# An antibody Fv against a HicB family antitoxin

The target was a bacterial type II toxin-antitoxin system HicB family antitoxin.

Target (residues unprefixed): MSEYPFELHSLSEEDGGGYLITFPDFSECISDGETPEEAIRNGMDALRETIAALESTGFSVPKPGIA

Starting Fv (heavy chain H: and light chain L:, each numbered sequentially): VH: QVQLPESGPRLVKPSETLSLTCSVSGESISNSGYYWTWIRQHPGKGLEWIGNIHYSGSTNYSPSLKTRLTISIDTSKNQFYLRLNSATAADTAVYYCAREFLVRSDEGPFSAGLDVWGQGTTVTVSS VL: DIVMTQSPLSLPVTPGEPASISCRSSQSVVNDIGVNLLDWYLQKPGQSPQLLIYLNFLQASGVPDRFSGSGSGTYFTLKISRVEAEDVGVYYCMQSLNGTSTFGQGTKVEIK

The two are predicted to dock like this:
């Protein structure tokens, strides 16, 4: 089973620092954290919730995609 | 679903070139989010990473094999290849191809592991 | 090259009990953004290897919750909270810092 791609960005001190995670296959699935690991953990939680919501409402779940 | 069957000669004579093909099915090999990777496993031993290639043609090679190693890609055939020159008995192994998943970041892409593997093909180097 | 050293190399287990495998790298495997580039694989008897854990702590798709990874820098641990019979095989860690990868030598898990 393929993994969903994600992107990891550092936030400037002007933006409060920390790290941002985004998922290209899901335009509104985004999270942050104080450390890269925390951002990734929060992102994976948000991804699971997003997939569950799509499934429960009968929408198609995007296949793990391509950058 | 993505599959990566390996193919090529099962017997290679010493000093000849070991050549293998990985045929990618279920997706396009032209993808900036992956490296396409070769791994081998000697009889009764552990895994050894050989090298990888990006569809753009960029490669990374194991330092121990680098002088004999060429990995190439043909996007029109959806295949990538392993060539290992001057084969010896020490090259006898099961050879796997695999897909290496990349994460994009502000500091450039980095590897997140080998998420899809081929079934492996055995190559024997013997007189 | 970054050398990956696993311990133990052989791990007899009893089903239902926890198991732990360690992996030590000769240098830090943390990249410039601060992520540990350390993965875990299982090769079951007669099968190709499969990804279990990537980036130190993420479970790959379809991997049971009993598998977890932890650690940082140069020392990493794979834990199985309750071993099942289907967990037998050889476990490998792999680092991927700086564009080249190396595997540990493997840990063979088998039923006592």
């Amino acid at each position: 089973m393929s993994e969903y791609p994600f992107e990891l960005h550092s936030l400037s001190e002007e933006d409060g620092g920390g790290y941002l995670i985004t998922f290209p296959d899901f335009s509104e699935c985004i999270s942050d954290g104080e450390t890269p690991e925390e951002a990734i953990r929060n992102g994976m939680d948000a991804l699971r919730e997003t997939i569950a919501a799509l499934e429960s409402t009968g929408f198609s779940v995007p296949k793990p995609g391509i950058a | 679903q993505v599959q990566l069957p390996e193919s090529g000669p099962r017997l290679v004579k010493p000093s000849e070139t070991l050549s293998l093909t990985c045929s990618v099915s279920g997706e396009s090999i032209s993808n900036s989010g992956y490296y396409w990777t070769w791994i081998r496993q000697h009889p009764g031993k552990g895994l050894e990473w050989i090298g990888n290639i990006h569809y753009s043609g960029s490669t990374n090679y194991s330092p121990s094999l680098k002088t004999r190693l060429t990995i190439s890609i043909d996007t029109s055939k959806n295949q990538f290849y392993l060539r290992l020159n001057s084969a010896t008995a020490a090259d006898t192994a099961v050879y796997y191809c695999a897909r290496e998943f990349l994460v994009r970041s502000d500091e450039g892409p980095f590897s997140a592991g080998l998420d899809v593997w081929g079934q492996g093909t055995t190559v024997t180097v013997s007189s | 090259d970054i050398v990956m050293t696993q311990s133990p190399l052989s791990l007899p287990v009893t089903p239902g009990e926890p198991a732990s495998i360690s992996c030590r790298s000769s240098q830090s495997v943390v990249n410039d953004i601060g992520v540990n580039l350390l993965d875990w694989y299982l090769q079951k008897p007669g099968q190709s290897p499969q990804l279990l854990i990537y980036l130190n702590f993420l479970q790959a798709s379809g991997v049971p919750d009993r598998f977890s990874g932890s650690g940082s820098g140069t020392y990493f641990t794979l834990k199985i909270s309750r071993v099942e019979a289907e967990d037998v095989g050889v476990y490998y860690c792999m680092q991927s810092l700086n564009g080249t990868s190396t595997f540990g030598q493997g840990t063979k898990v088998e039923i006592k």

Every structure and binding outcome here was computed, not measured.

## CDR-H1, CDR-H3 and the light-chain loops

Round 1 combined H:Ser30 to Phe, H:Tyr34 to Phe, H:Phe101 to Leu and L:Ile33 to Leu. H:Ser30 had no stable contact, H:Tyr34 grazed Gly65, H:Phe101 lay against Glu3, Tyr4 and Pro5, and L:Ile33 against Leu8 and Tyr19. Predicted affinity increased over the start, making this the incumbent. H:Phe34 now packed against Pro5, Pro64 and Gly65, H:Phe30 brushed Ala67, H:Leu101 kept Glu3 and Pro5, and L:Leu33 loosened. A nonpolar ring plausibly suited the prolines, though no substitution was isolated.

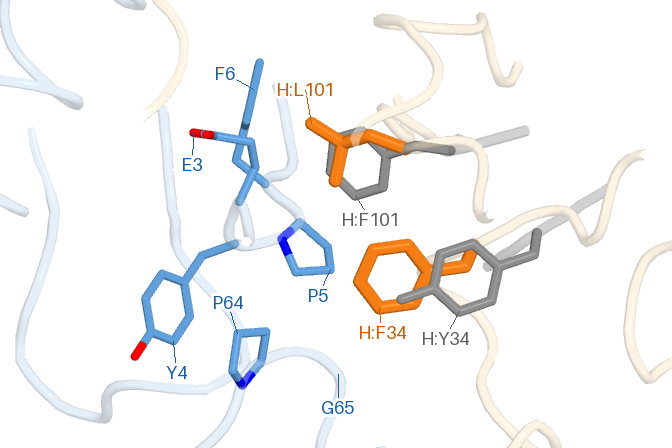
H:Phe101 to Leu and H:Tyr34 to Phe near Glu3, Pro5, Pro64 and Gly65, with old side chains gray, new ones orange and target residues blue. Dashes in these pictures mark polar contacts in a single prediction; a bond that most other predictions lack is treated as absent in the text.

Round 2 tried H:Val103 to Trp and L:Ala60 to Asp. The valine rested on Phe6, and the alanine grazed Glu3. Against the incumbent, the pair likely lost on binding. The tryptophan covered Pro5 and Phe6, but H:Phe34 left both prolines. The aspartate, only brushing Ser2, may have been unwelcome near acidic Glu3.

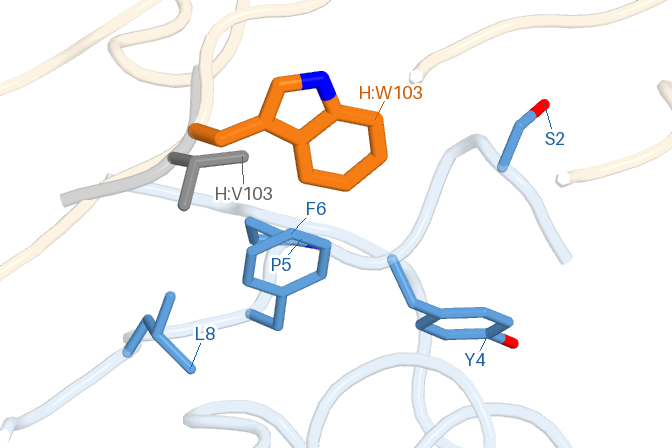
H:Val103 to Trp beside Pro5, Phe6 and Leu8.

Round 3 made H:Phe30 to Trp and H:Ser105 to Ile, where the old residues brushed Ala67 and contacted Leu8, respectively. Predicted binding was essentially unaffected, and the incumbent stayed. The isoleucine added Tyr19, but the tryptophan found no partner and H:Phe34 lost Pro64, so gains and losses perhaps cancelled.

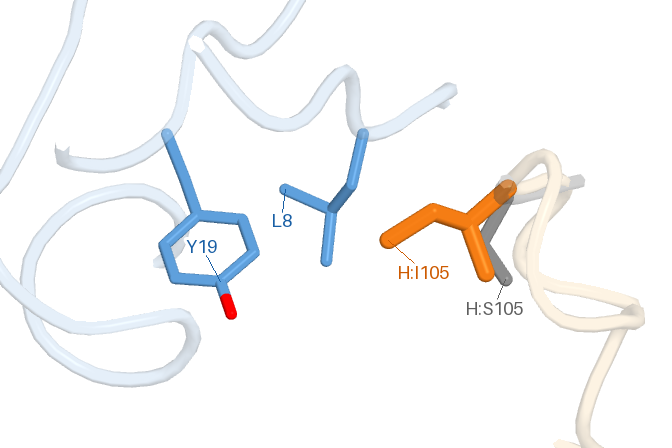
H:Ser105 to Ile beside Leu8 and Tyr19.

## The target's terminal loops and helix

Round 4 introduced H:Phe34 to Leu, H:Leu102 to His, H:Val116 to Leu and L:Leu33 to Asn. H:Phe34 covered Pro5, Pro64 and Gly65. The others lightly touched Pro5 and Phe6 (H:Leu102), Met1 (H:Val116), and Leu8, Tyr19 and Pro36 (L:Leu33). This binder was predicted to bind more weakly. L:Asn33 settled against Leu8, but H:Leu34 and H:His102 had no lasting contacts. Uncovering the prolines was a plausible cost.

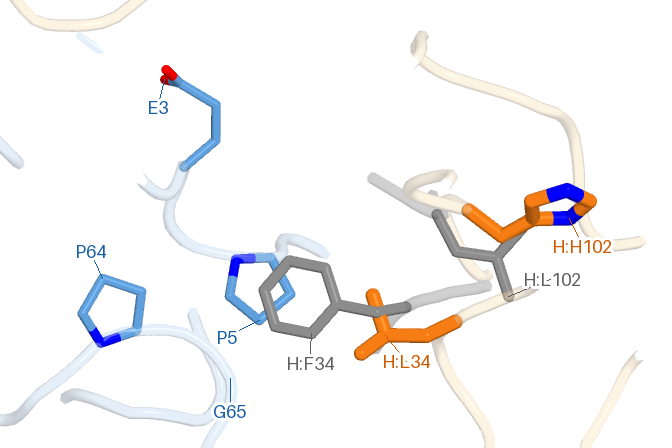
H:Phe34 to Leu and H:Leu102 to His near Pro5, Pro64 and Gly65.

Round 5 combined H:Leu101 to Glu, H:Asp106 to Gly, H:Asp115 to Gly and L:Leu58 to Val. H:Leu101 packed against Glu3 and Pro5, H:Asp106 hydrogen-bonded to Leu8, His9 and Ser10, H:Asp115 to the Glu3 backbone, and L:Leu58 lay against Ile40 and Met44. Modelled affinity decreased relative to the incumbent. H:Glu101 disengaged, possibly repelled by Glu3. H:Gly106 kept only a backbone bond to His9, H:Gly115 grazed Met1, and L:Val58 lost Ile40.

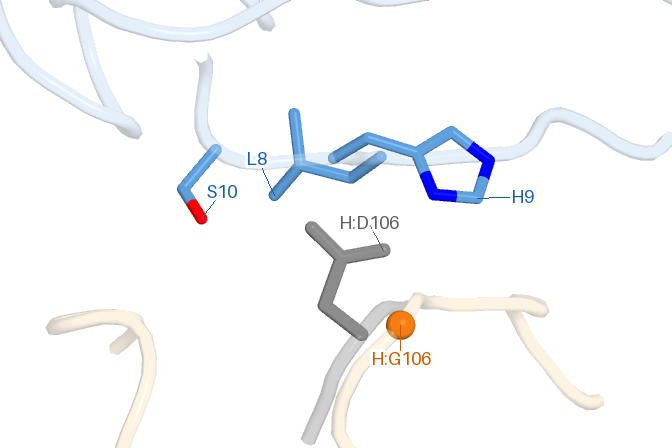
H:Asp106 to Gly beside Leu8, His9 and Ser10.

Round 6 made H:Gly33 to Pro, L:Tyr54 to Asp, L:Phe57 to Arg and L:Leu58 to His. The glycine grazed Pro5, and the framework tyrosine hydrogen-bonded to Glu3. On the target's helix, L:Phe57 lay against Glu37, Ile40 and Arg41, and L:Leu58 against Ile40 and Met44. The set likely lost on binding by a wide margin. No reliable docking geometry emerged, so new contacts could not be read. Polar groups facing Ile40 and Met44, an acid beside Glu3 and a stiffened CDR-H1 were all possible causes.

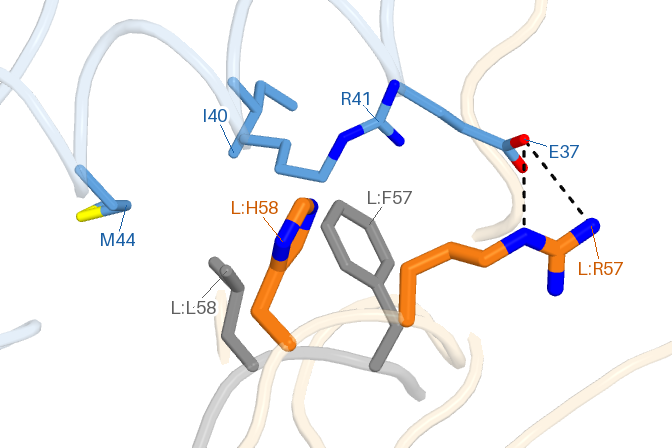
L:Phe57 to Arg and L:Leu58 to His with Glu37, Ile40, Arg41 and Met44.

Round 7 tried H:Asn31 to Ser, H:Leu101 to Glu, H:Leu102 to Ala and H:Asp115 to Gly. The old residues touched, in order, Gly65, Glu3 and Pro5, Pro5 and Phe6 (faintly), and Glu3. Predicted binding suffered. H:Ser31 reached Ile66, but the other three held nothing and H:Phe34 left the prolines. As in round 5, glutamate seemed a poor substitute for leucine's nonpolar surface.

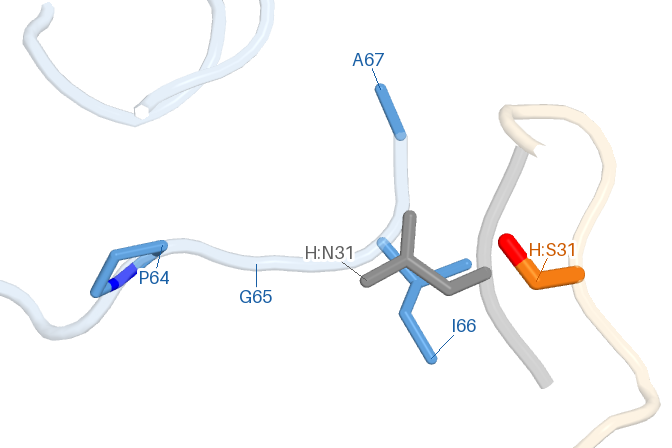
H:Asn31 to Ser beside Gly65 and Ile66.

## Along CDR-H3

Round 8 paired H:Val103 to Trp with H:Asp115 to Gly, replacing contacts with Phe6 and Glu3, respectively. This binder was predicted to bind more strongly and became the incumbent. The tryptophan spanned Phe6 and Leu8, H:Gly115 only grazed Glu3, and H:Leu101 gained Tyr4. A broad ring on the hydrophobic strand and one less acid near Glu3 could both have helped. Each substitution had appeared in losing combinations, so its companions evidently mattered.

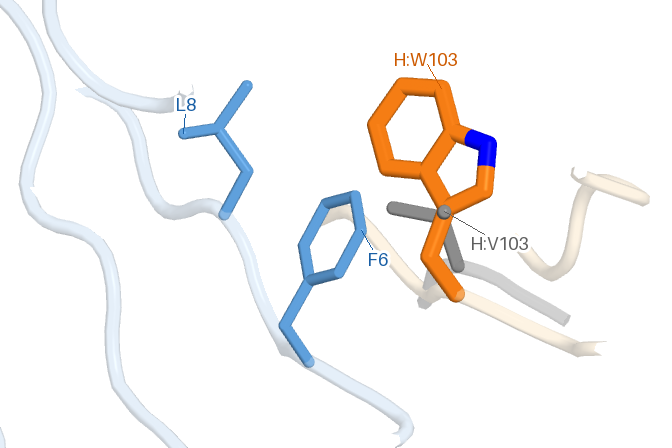
H:Val103 to Trp beside Phe6 and Leu8.

Round 9 changed H:Glu100 to Leu, at a position with no stable target contact. Computed affinity fell sharply from the incumbent's. The leucine touched nothing either, and small shifts elsewhere, including H:Phe34 leaving Pro5, did not explain so large a drop. The glutamate may have supported the loop's shape.

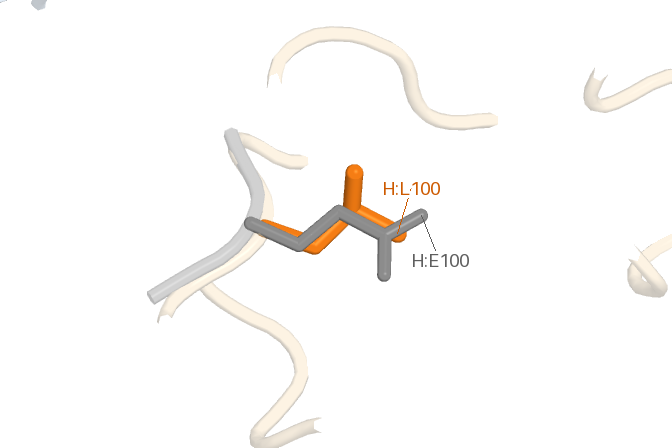
H:Glu100 to Leu, with no target residue close enough to draw.

Round 10 changed H:Leu101 to Arg. The leucine lay across Glu3, Tyr4 and Pro5. Against the incumbent, this likely lost heavily on binding. The arginine hydrogen-bonded to the Glu3 backbone but abandoned Tyr4 and Pro5, and H:Phe34 lost both prolines. A new salt bridge from H:Arg104 to Glu7 did not compensate. Together with the glutamate variants, this suggested that the site preferred nonpolar packing to either charge.

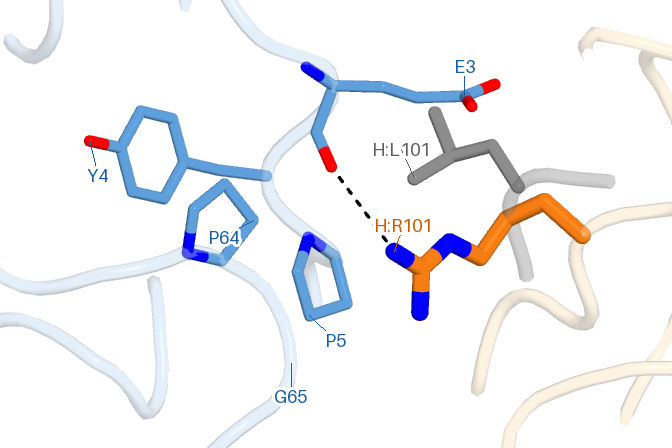
H:Leu101 to Arg near Glu3, Tyr4 and Pro5.

Round 11 made H:Pro109 to Thr, where the proline had no lasting target contact. Predicted binding improved, and this became the incumbent. The threonine also stayed clear of the target, and H:Asp106 lost its bonds to Ser10, so contacts did not explain the gain. Removing proline's backbone constraint may have let the loop settle.

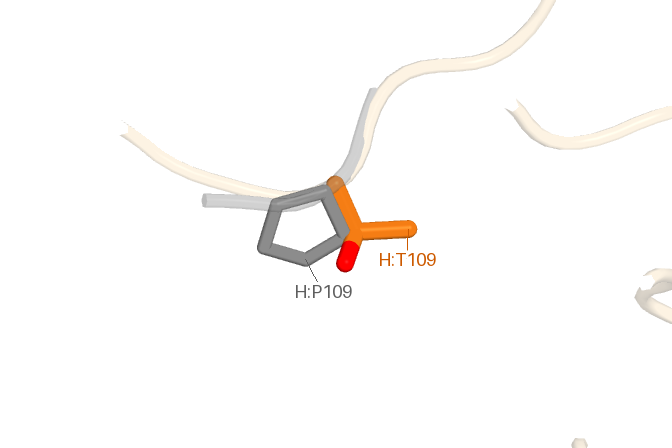
H:Pro109 to Thr, with no target residue close enough to draw.

## The strand edge and surrounding loops

Round 12 combined H:Gly33 to Asp, H:Arg99 to Tyr, H:Leu101 to Ile and L:Phe57 to Tyr. H:Gly33 grazed Pro5 and Gly65, H:Arg99 formed a salt bridge with Glu3, H:Leu101 covered Glu3 through Pro5, and L:Phe57 lay against Glu37, Ile40 and Arg41. This binder was predicted to bind far more weakly. H:Asp33 pressed against Pro5 and Gly65, H:Tyr99 traded the salt bridge for a hydrogen bond to Ser2, H:Ile101 lost Tyr4, and L:Tyr57 lost Ile40. The lost charge pair and nonpolar packing may have shared the cost.

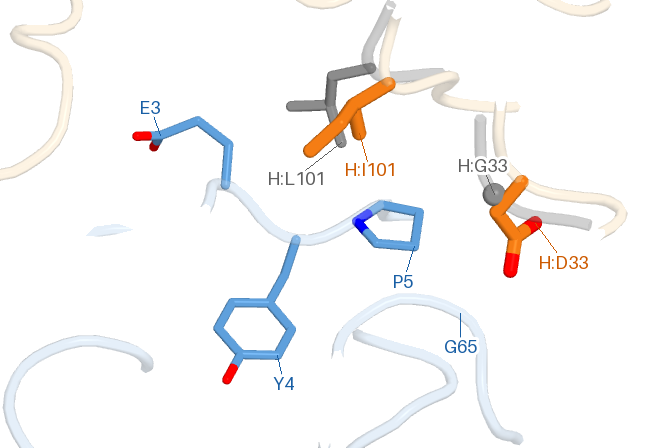
H:Leu101 to Ile and H:Gly33 to Asp near Glu3, Tyr4, Pro5 and Gly65.

Round 13 changed H:Arg104 to Val. The arginine touched Glu7 and made backbone hydrogen bonds with Phe6 and Leu8. Predicted affinity was maintained, and the incumbent stayed. Valine lost Glu7 but kept both bonds, suggesting that this position worked mainly through its backbone.

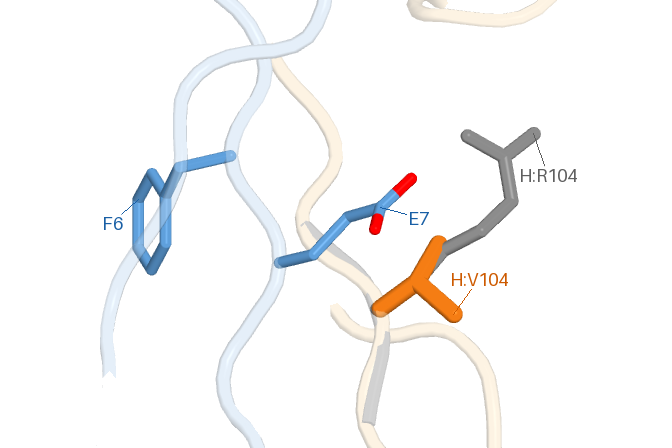
H:Arg104 to Val beside Phe6 and Glu7.

Round 14 made H:Ser105 to Leu and H:Asp106 to Leu. The serine grazed Leu8, and the aspartate hydrogen-bonded to His9. The pair likely lost on binding to the incumbent. H:Leu105 packed against Leu8 and His9, while H:Leu106 lost the bond and merely brushed Leu8. Two adjacent leucines may have been too bulky or greasy for this polar end of the strand.

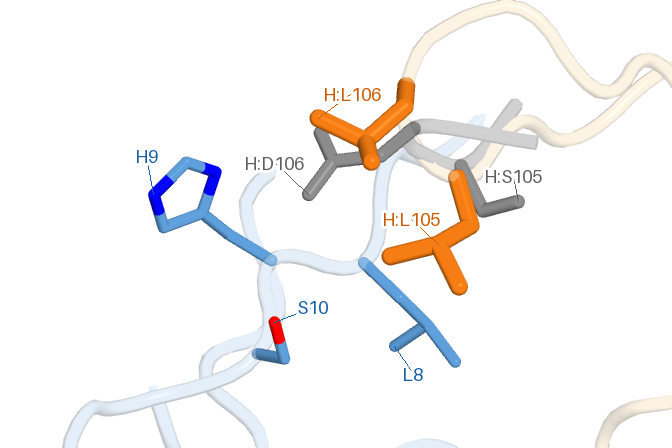
H:Ser105 to Leu and H:Asp106 to Leu beside Leu8, His9 and Ser10.

Round 15 tried H:Asn31 to Arg, where the asparagine lay against Gly65 and Ile66. Modelled binding was about the same, leaving the incumbent in place. Arginine kept both contacts, and its charge apparently found no partner.

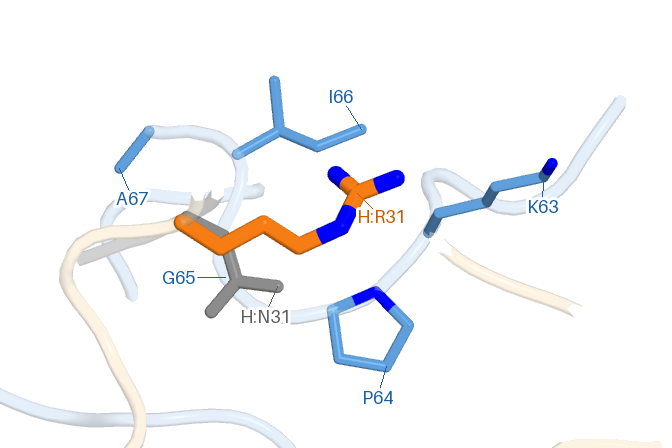
H:Asn31 to Arg beside Gly65 and Ile66.

Round 16 changed H:Asp106 to Ser, at the residue hydrogen-bonded to His9. This binder was predicted to bind about as strongly as before and was not adopted. Serine lost the bond and only grazed Leu8. The bond therefore seemed dispensable, and its loss alone probably did not explain round 14.

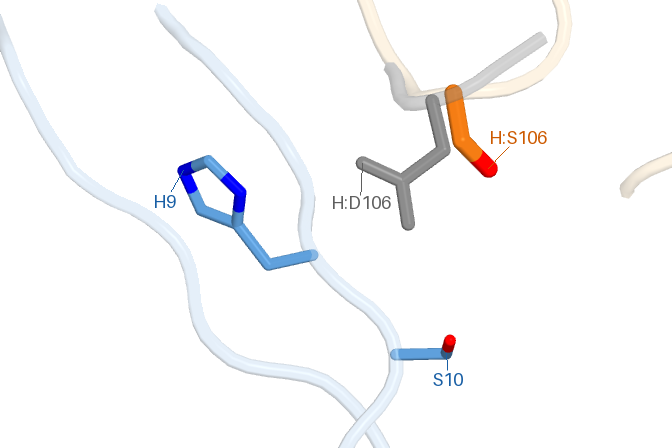
H:Asp106 to Ser beside His9 and Ser10.

Round 17 paired H:Arg99 to Leu with L:Tyr54 to Lys. The arginine was salt-bridged to Glu3, and the tyrosine rested on Met1. Predicted affinity decreased against the incumbent. H:Leu99 disengaged, and L:Lys54 took over the salt bridge but left Met1. Supplying the charge from the light chain apparently did not make up for both original contacts.

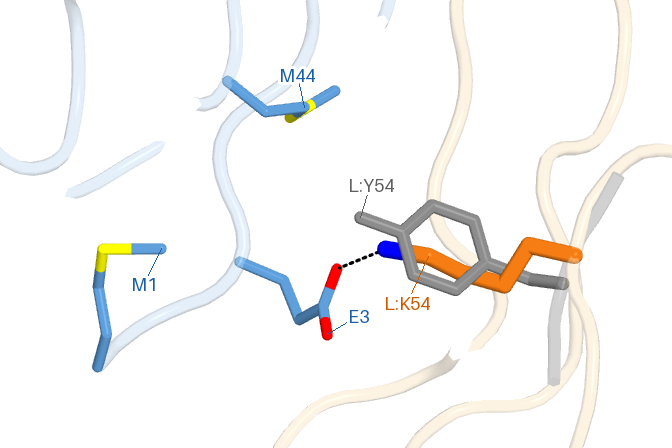
L:Tyr54 to Lys near Met1, Glu3 and Met44.

## The whole interface

The best design came from round 11 and was predicted to bind far better than the start, with a confidently modelled interface. It carried H:Phe30, H:Phe34, H:Leu101 and L:Leu33 from round 1, H:Trp103 and H:Gly115 from round 8, and H:Thr109.

Final Fv: VH: QVQLPESGPRLVKPSETLSLTCSVSGESIFNSGFYWTWIRQHPGKGLEWIGNIHYSGSTNYSPSLKTRLTISIDTSKNQFYLRLNSATAADTAVYYCARELLWRSDEGTFSAGLGVWGQGTTVTVSS VL: DIVMTQSPLSLPVTPGEPASISCRSSQSVVNDLGVNLLDWYLQKPGQSPQLLIYLNFLQASGVPDRFSGSGSGTYFTLKISRVEAEDVGVYYCMQSLNGTSTFGQGTKVEIK

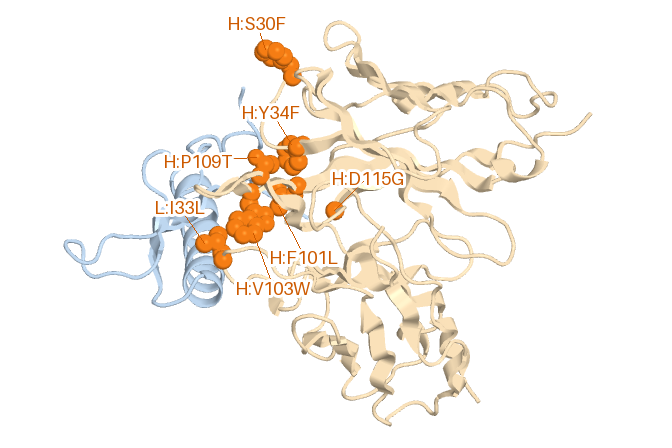
The final complex, with the target pale blue, the binder pale orange and side chains that differ from the start as orange spheres.

The predictions favored nonpolar cover around a backbone-paired strand. H:Leu101 lay over Glu3, Tyr4 and Pro5, H:Trp103 over Phe6 and Leu8, and H:Phe34 over Pro64 and Gly65, while L:Phe57 and L:Leu58 covered the helix at Ile40 and Met44. H:Arg99 supplied a positive charge for Glu3. Position H:104 needed its backbone bonds more than its side chain, H:31 tolerated arginine, and H:106 tolerated serine. Away from the target, glutamate at H:100 and threonine at H:109 were preferred.

The clearest changes to avoid were arginine at H:101 and leucine at H:100. On weaker evidence from combined substitutions, the predictions also disfavored acids near Glu3, polar residues against the helix, replacing H:Gly33, H:Phe34 or H:Arg99, and paired leucines at H:105 and H:106.